Engineer: The target is the bacterial tRNA threonylcarbamoyladenosine biosynthesis protein TsaE: MVFPASIESGSVSDTENAGKMLGEYLLSAGENDAFIALYGDLGAGKTAFVRGLAEVLTPGAPVCSPTYTVVNEYRGKSGRRLCHFDMYRIADDDDLYSIGFYDYSGCIMAAEWCEKIPFALPDDYFRVTIRKTGENDRKITIERIRGTLRETF

The starting design is a 69-residue minibinder: MKFETVIRRKIDEDSPYEDIINYAFDENGEFLYYVINRYALPPRRREPLSPRQERRRRRRRRRFRRREQ

Predicted complex (target, then binder):
Amino acid sequence: MVFPASIESGSVSDTENAGKMLGEYLLSAGENDAFIALYGDLGAGKTAFVRGLAEVLTPGAPVCSPTYTVVNEYRGKSGRRLCHFDMYRIADDDDLYSIGFYDYSGCIMAAEWCEKIPFALPDDYFRVTIRKTGENDRKITIERIRGTLRETF
Amino acid sequence: MKFETVIRRKIDEDSPYEDIINYAFDENGEFLYYVINRYALPPRRREPLSPRQERRRRRRRRRFRRREQ
């Protein structure tokens, strides 16, 4: 997988497959500590994308949207951890601190509604944007973002 | 499928939370996965962070931003 990636989706299954593709990349690259920032309106498919990640990273674990929880963490037989955040109700850094957000390490973090937390993004992360282009159609963009002061690869 | 539930609380912080951990096993007793659902709890009192707590908070944010520290 080469970044940036652009994926056309015509279904929930296509959106889940896009999440699988990123998950497969993370496995093949040996990355067990990464941040995946998800952007998109309500119903764009962010949770479906996370389900696709989980099919690869934590197979068998039942992913669902956090409703009253702020974090759902999944771990399968492989020992890989997928930490699923929903930032919809986060108003500021105090809220993030209250849920232990900054203490997560050694895991793949997938955060929905990252529009709410621009101040908290790490220097190196994946930006996943899901844009509605039709009733059942989405354009999914996956970018690898590096800090502005990083000069070398 | 068999489930075991553990409750874990962080109560010694100004930002307490409760984790509900469900372990899943197959019919042979082999581990399958776990799920941790985290719930924020109300603080015991609403107080500003002390200078020491503020320094610790800033350090944690800096380490998180770098993800290699």

Where does it sit?

Analyst: The binder's third strand pairs with the target's strand around Val71 to Arg75. Its helix lies across target Tyr97, Phe101 and Tyr102, an aromatic patch bordered by aspartates. Every structure and outcome here is computed, and nothing is measured.

Engineer: Binder Glu68, in the tail, has no steady target contact. True or false: Glu68Gln would cost some predicted binding.

Analyst: False; predicted binding is retained. The glutamine rests against target Asp124, apparently adding little, so the starting design remains the current lead.

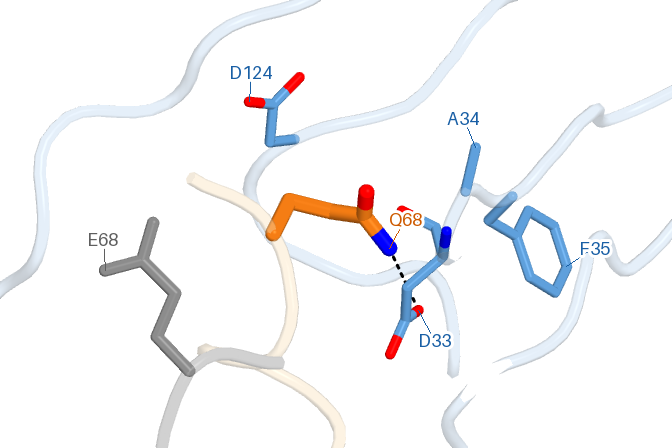
Glu68Gln near target Asp33 and Asp124, with the old side chain gray, the new one orange and target residues blue. Only one of the repeated predictions is pictured each time, with dashes for its possible hydrogen bonds; a bond that most other predictions lack is treated as absent in the text.

Engineer: Binder Arg67 forms a salt bridge with target Asp33 and touches Pro122. If Arg67Tyr were the only difference, would predicted binding remain the same?

Analyst: No, it would decrease. Tyrosine finds no steady partner, and binder Arg65 loses its backbone bond to target Asp123. The positive charge probably helps secure this end of the binder.

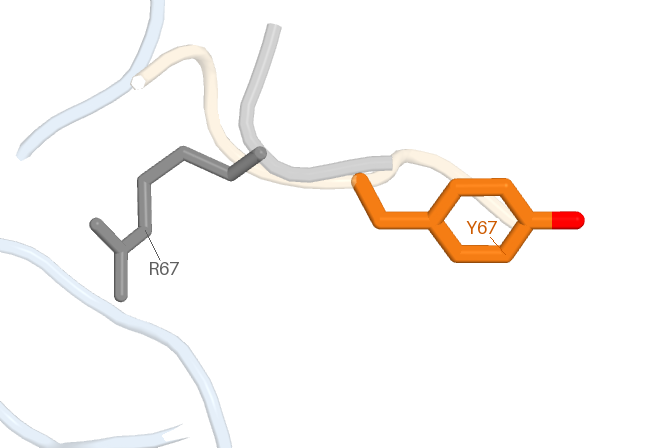
Arg67Tyr, with no target residue close enough to draw.

Engineer: Arg60, on the binder's helix, pairs with target Asp103. How's predicted binding affected by Arg60Asn?

Analyst: It isn't, really. Asparagine hydrogen-bonds to the same aspartate, which may make up for the salt bridge. The current lead stands.

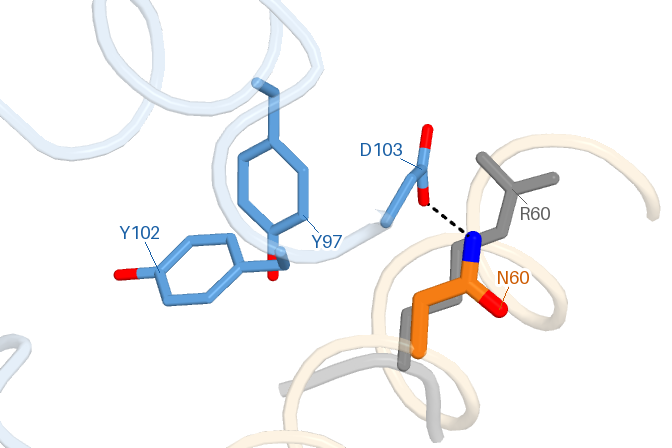
Arg60Asn beside target Tyr97, Tyr102 and Asp103.

Engineer: Binder Tyr33 lies on the target's Gly60 to Pro62 loop, and binder Val35 touches target Pro62 and Tyr74. What's the verdict on Tyr33Phe + Val35Ile + Arg60Phe, which also removes that Asp103 pairing?

Analyst: Very unfavourable, with much weaker predicted binding. The mutant has no reliable placement on the target, so its contacts can't be read, and no single change can be blamed.

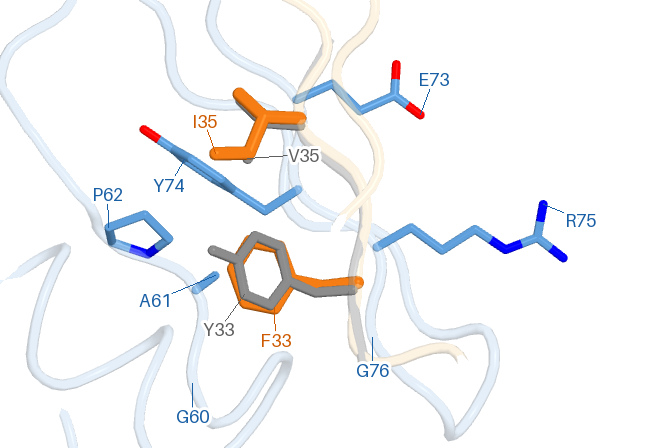
Tyr33Phe and Val35Ile near target Gly60, Pro62 and Tyr74.

Engineer: Binder Glu13 has no steady contact, Tyr17 grazes target Ser98 and Ile99, and Leu32 grazes target Gly76 and Lys77. Does Glu13Val + Tyr17Asp + Leu32Trp weaken the modelled interaction?

Analyst: Yes, it does. Tryptophan leans on target Lys77, but the valine and aspartate find nothing, and binder Ser15 leaves target Ser98. An added acid may suit this aspartate-rich region poorly, though the changes aren't separated.

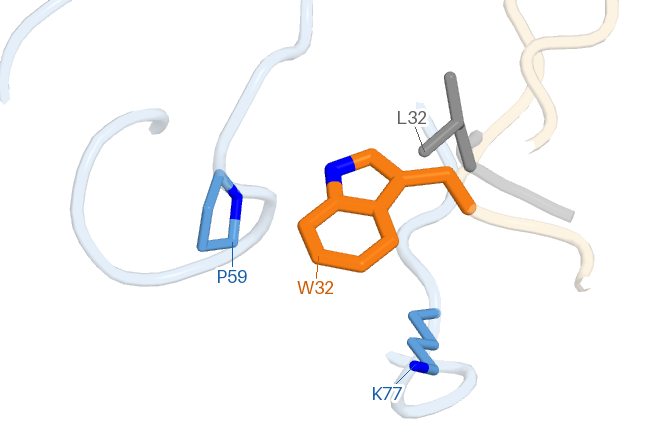
Leu32Trp beside target Pro59 and Lys77.

Engineer: Ser15, in a binder loop, touches target Ser98. True or false: Ser15Phe would cost some predicted binding.

Analyst: False; it gains predicted binding and becomes the current lead. The ring spreads over target Ser98, Ile99 and Gly100. The extra buried surface probably outweighs the hydrogen bonds lost from binder Tyr34 to target Glu73 and from binder Arg38 to target Ile99.

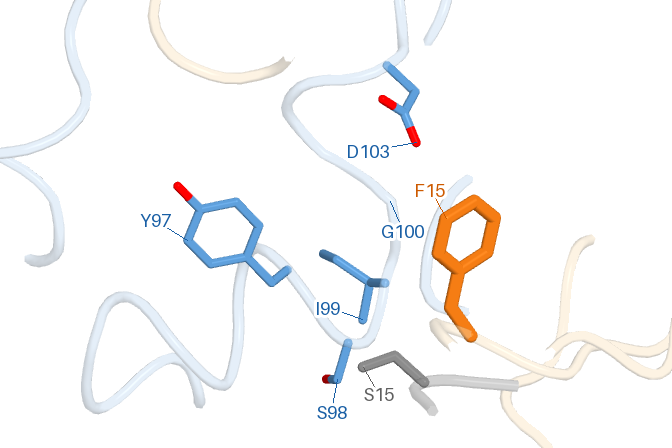
Ser15Phe beside target Ser98, Ile99 and Gly100.

Engineer: Binder Tyr33 still covers target Gly60, Ala61 and Pro62. With Tyr33Val as the only difference from the current lead, would predicted binding hold?

Analyst: No, it would fall sharply. Valine touches target Ala61, Tyr74 and Arg75 but misses Gly60 and Pro62. It seems too short to cover the loop as tyrosine does.

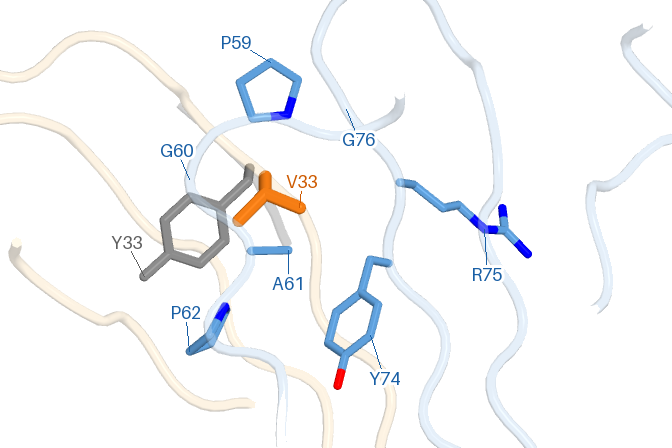
Tyr33Val among target Gly60, Ala61, Pro62 and Tyr74.

Engineer: Binder Arg38 makes backbone bonds with target Val70 and Val71, and hydrogen-bonds to Tyr104. How's predicted binding affected by Arg38Asn?

Analyst: Very negatively. Asparagine keeps hold of target Val71 but loses Val70 and Tyr104. Arginine's reach probably ties the paired strands to the neighbouring surface.

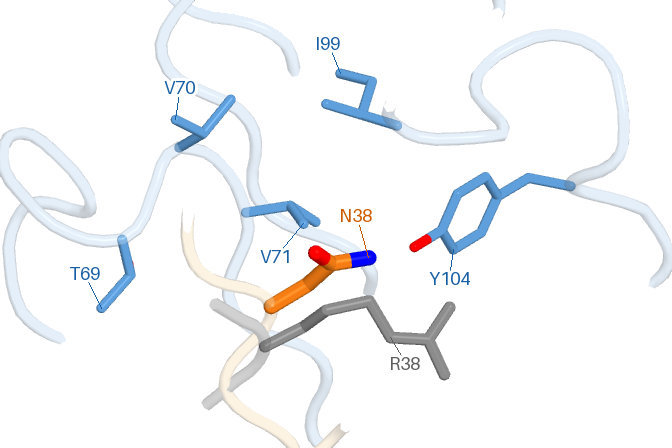
Arg38Asn near target Val70, Val71 and Tyr104.

Engineer: Besides that arginine, binder Arg58 brushes target Tyr97, and binder Arg60 pairs with target Asp103. What's the verdict on Arg38His + Arg58Lys + Arg60Met?

Analyst: Unfavourable, with weaker predicted binding. Histidine preserves the backbone pairing but misses target Tyr104. Lysine has no steady contact, and methionine touches target Asp103 without a salt bridge. Losing Tyr104 echoes the asparagine mutant, though any of these changes could contribute.

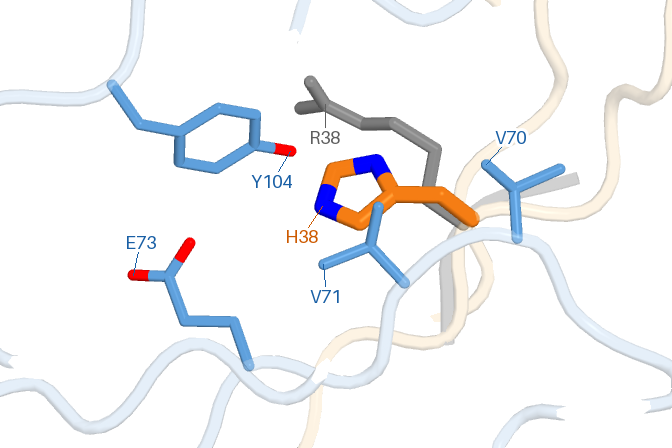
Arg38His near target Val70, Val71 and Tyr104.

Engineer: Binder Val35 sits against target Pro62 and Tyr74. Does Val35Met weaken the modelled interaction?

Analyst: Yes, it weakens it. Methionine touches the same residues, so the contacts don't explain the loss. Perhaps compact, branched valine supports the strand better than a flexible chain.

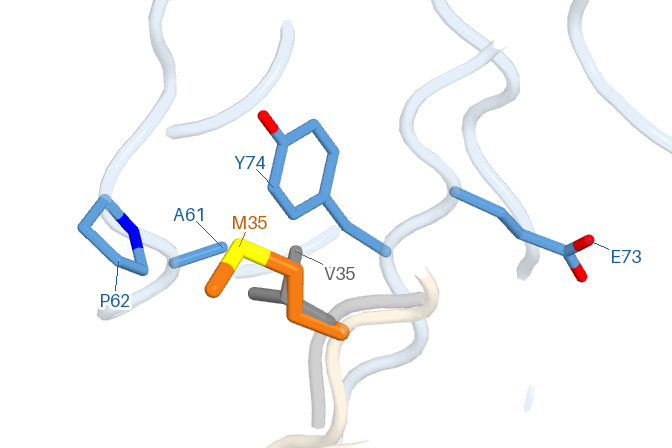
Val35Met beside target Pro62 and Tyr74.

Engineer: Binder Phe15 covers target Ser98 to Gly100. True or false: Phe15Tyr would cost some predicted binding.

Analyst: False; predicted binding is retained, and the current lead stays. Tyrosine covers the same patch and adds a hydrogen bond to target Asp103, while some binder helix contacts rearrange. The ring appears to matter more than the hydroxyl.

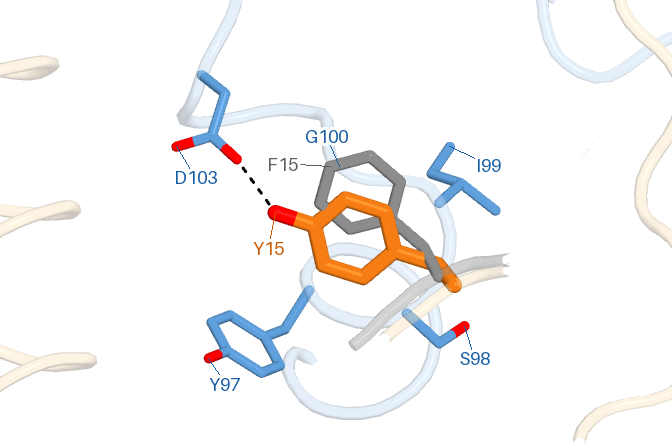
Phe15Tyr beside target Ser98, Gly100 and Asp103.

Engineer: Binder Phe31 touches target Lys77, and Ala40 skims target Val70. Binder Phe64 nestles among target Phe35, Phe101, Tyr102, Met109 and Pro122. Would predicted binding stay the same with Phe31Gln + Ala40Val + Phe64Leu?

Analyst: No, it would drop steeply, and the binder shifts. Glutamine only grazes the target, valine meets target Ile99, and leucine touches just target Tyr97 and Tyr102. Vacating the hydrophobic pocket is a plausible cause, but that change isn't isolated.

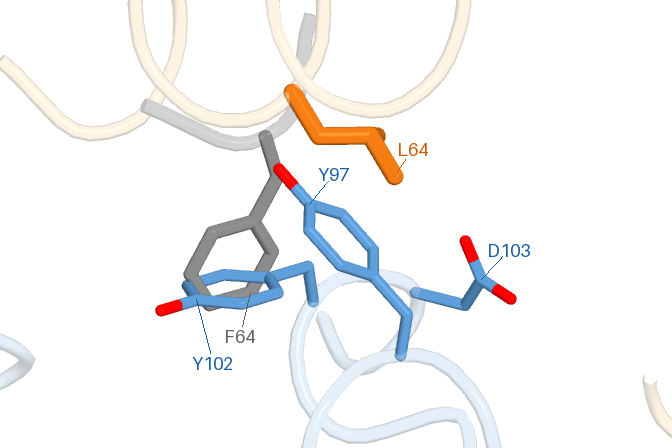
Phe64Leu near target Tyr97, Tyr102 and Asp103.

Engineer: Binder Ile36 pairs through its backbone with target Glu73, Arg65 bonds to target Leu121 and Asp123, and Gln69 touches target Asp124. How's predicted binding affected by Ile36Tyr + Arg65Asn + Gln69Asp?

Analyst: Very negatively. Tyrosine keeps isoleucine's contacts. Asparagine retains only the backbone bond to target Asp123, and aspartate leaves target Asp124, possibly repelled. The binder's end seems to lose its grip with nothing in exchange, though the blame can't be divided.

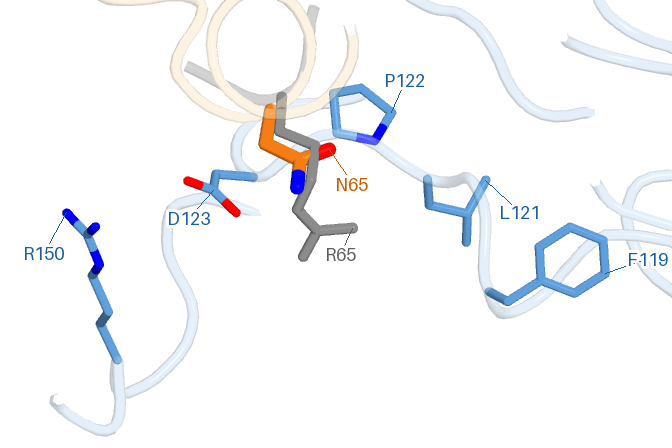
Arg65Asn near target Leu121, Pro122 and Asp123.

Engineer: Binder Arg61 pairs with target Asp93, touches Tyr102 and bonds to the Phe119 backbone. Ile36 and Arg65 are as just described. What's the verdict on Ile36Arg + Arg61Ile + Arg65Phe?

Analyst: Favourable: predicted binding improves, making this the current lead. Arg36 adds a salt bridge to target Glu73. Ile61 rests on target Tyr102, and Phe65 on target Tyr102, Ala120 and Pro122. Hydrophobic packing and the new charge pair probably repay the lost polar bonds, but the credit belongs to the set.

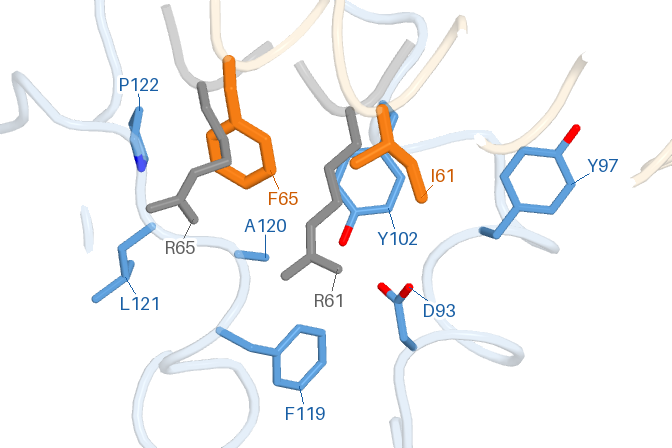
Arg65Phe and Arg61Ile near target Tyr102, Ala120 and Pro122.

Engineer: Binder Glu68 now touches target Pro122 and lies near the like-charged Asp33. Does Glu68Gln weaken the modelled interaction here?

Analyst: No, it's essentially unaffected, and the change isn't kept. Glutamine stays on target Pro122 and removes the repulsion, which was presumably mild.

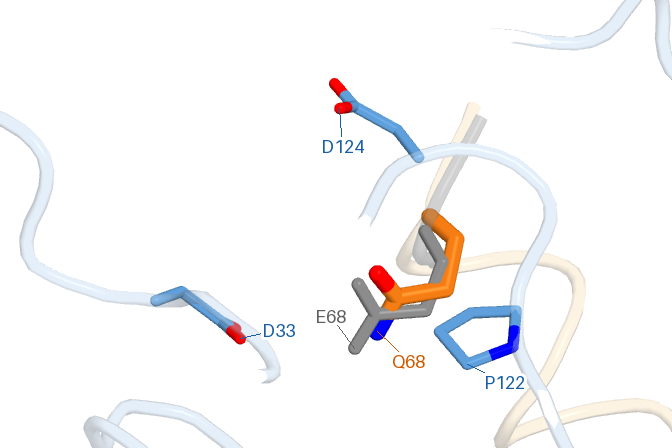
Glu68Gln near target Asp33, Pro122 and Asp124.

Engineer: Binder Phe15 now covers target Tyr97, Ser98 and Gly100. Binder Tyr33 holds the target's Pro62 loop, and Arg38 its Val70, Val71 and Tyr104. True or false: Phe15Tyr + Tyr33Ser + Arg38Ala would cost some predicted binding.

Analyst: True, and the predicted loss is large. Tyr15 again bonds to target Asp103. Serine bonds to target Gly60 but loses Pro62, and alanine keeps only the backbone bond to target Val71. Binder Arg36 picks up target Tyr104, without a rescue. Given the earlier single changes, shortening positions 33 and 38 is the likely cause.

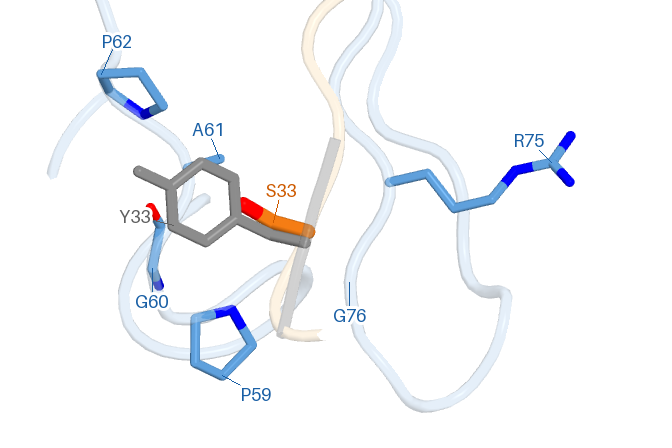
Tyr33Ser beside target Gly60, Ala61 and Pro62.

Engineer: Arg56, on the binder's helix, only brushes target Tyr97. If Arg56Trp were the only difference, would predicted binding remain the same?

Analyst: No, it would decrease greatly. Tryptophan finds no steady contact, the binder shifts, and its Asp14 and Asn37 lose target Tyr97 and Thr69, respectively. Arginine's slight contact doesn't explain this; the bulky ring may disturb how the binder sits.

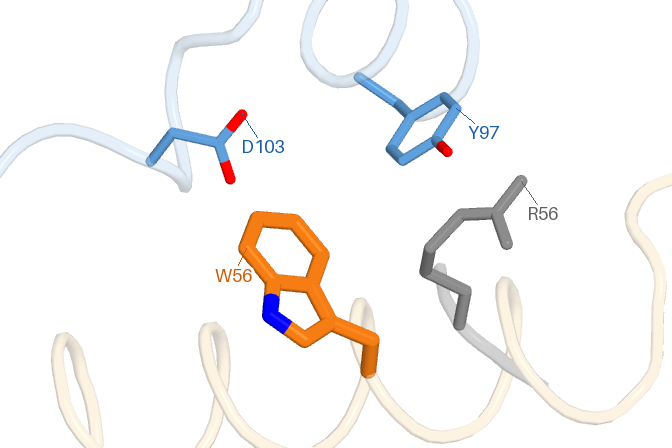
Arg56Trp near target Tyr97 and Asp103.

Engineer: Pro16, in the binder's second strand, has no steady target contact. How's predicted binding affected by Pro16Asn?

Analyst: Positively, and this mutant becomes the current lead. Asn16 makes a backbone hydrogen bond with target Ser98, while binder Tyr17 and Arg38 engage target Ile99. Proline lacks an amide hydrogen and restricts the backbone, so removing it may matter more than adding asparagine.

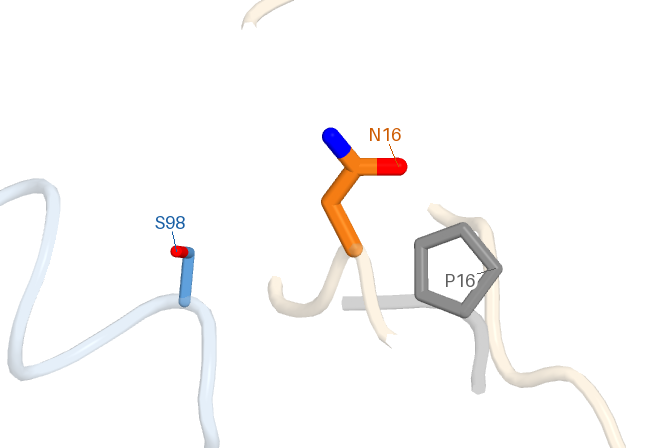
Pro16Asn beside target Ser98.

Engineer: Pro43, in a binder loop, also lacks a steady contact. What's the verdict on Pro43Arg?

Analyst: Neutral. Predicted binding's unchanged, so the proline stays. Arginine forms salt bridges with target Asp92 and Asp95, but water exposure and added loop flexibility may cancel their benefit.

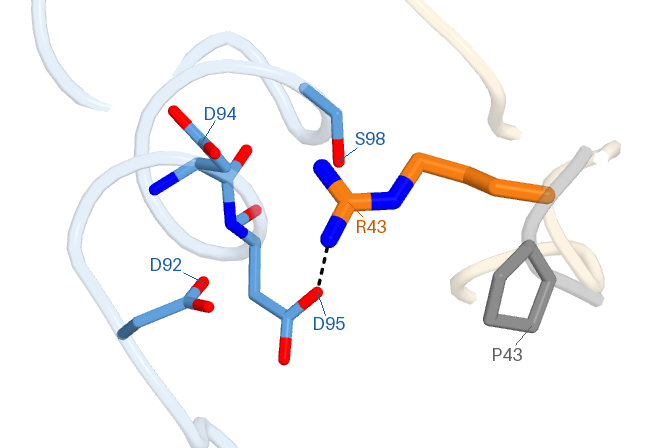
Pro43Arg near target Asp92 and Asp95.

Engineer: Which design comes out best overall?

Analyst: The one carrying Ser15Phe + Pro16Asn + Ile36Arg + Arg61Ile + Arg65Phe. It has a confidently modelled interface and is predicted to bind far better than the start: MKFETVIRRKIDEDFNYEDIINYAFDENGEFLYYVRNRYALPPRRREPLSPRQERRRRRRIRRFFRREQ

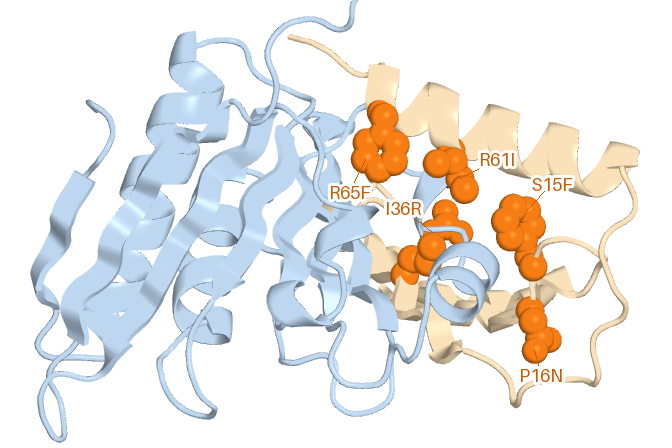
The final complex, with the target pale blue, the binder pale orange and side chains that differ from the start as orange spheres.

Engineer: So what does this target want from a binder?

Analyst: The predictions favour a strand paired along target Val70 to Arg75. On the binder, that strand does best with tyrosine at 33 over the target's Pro62 loop, compact valine at 35, and arginine at 38 reaching target Tyr104. They also favour an aromatic ring at 15 and a backbone at 16 free to bond with target Ser98.

On the helix, they favour hydrophobic packing around target Tyr102 from binder Ile61, Phe64 and Phe65. The evidence there, as for binder Arg36 opposite target Glu73, comes from combined changes. A positive side chain at 67 suits target Asp33.

They argue against shrinking binder positions 33 or 38, methionine at 35 and tryptophan at 56. Extra polar contacts at the rim, such as those from binder Tyr15 or Arg43, bring no predicted gain by themselves.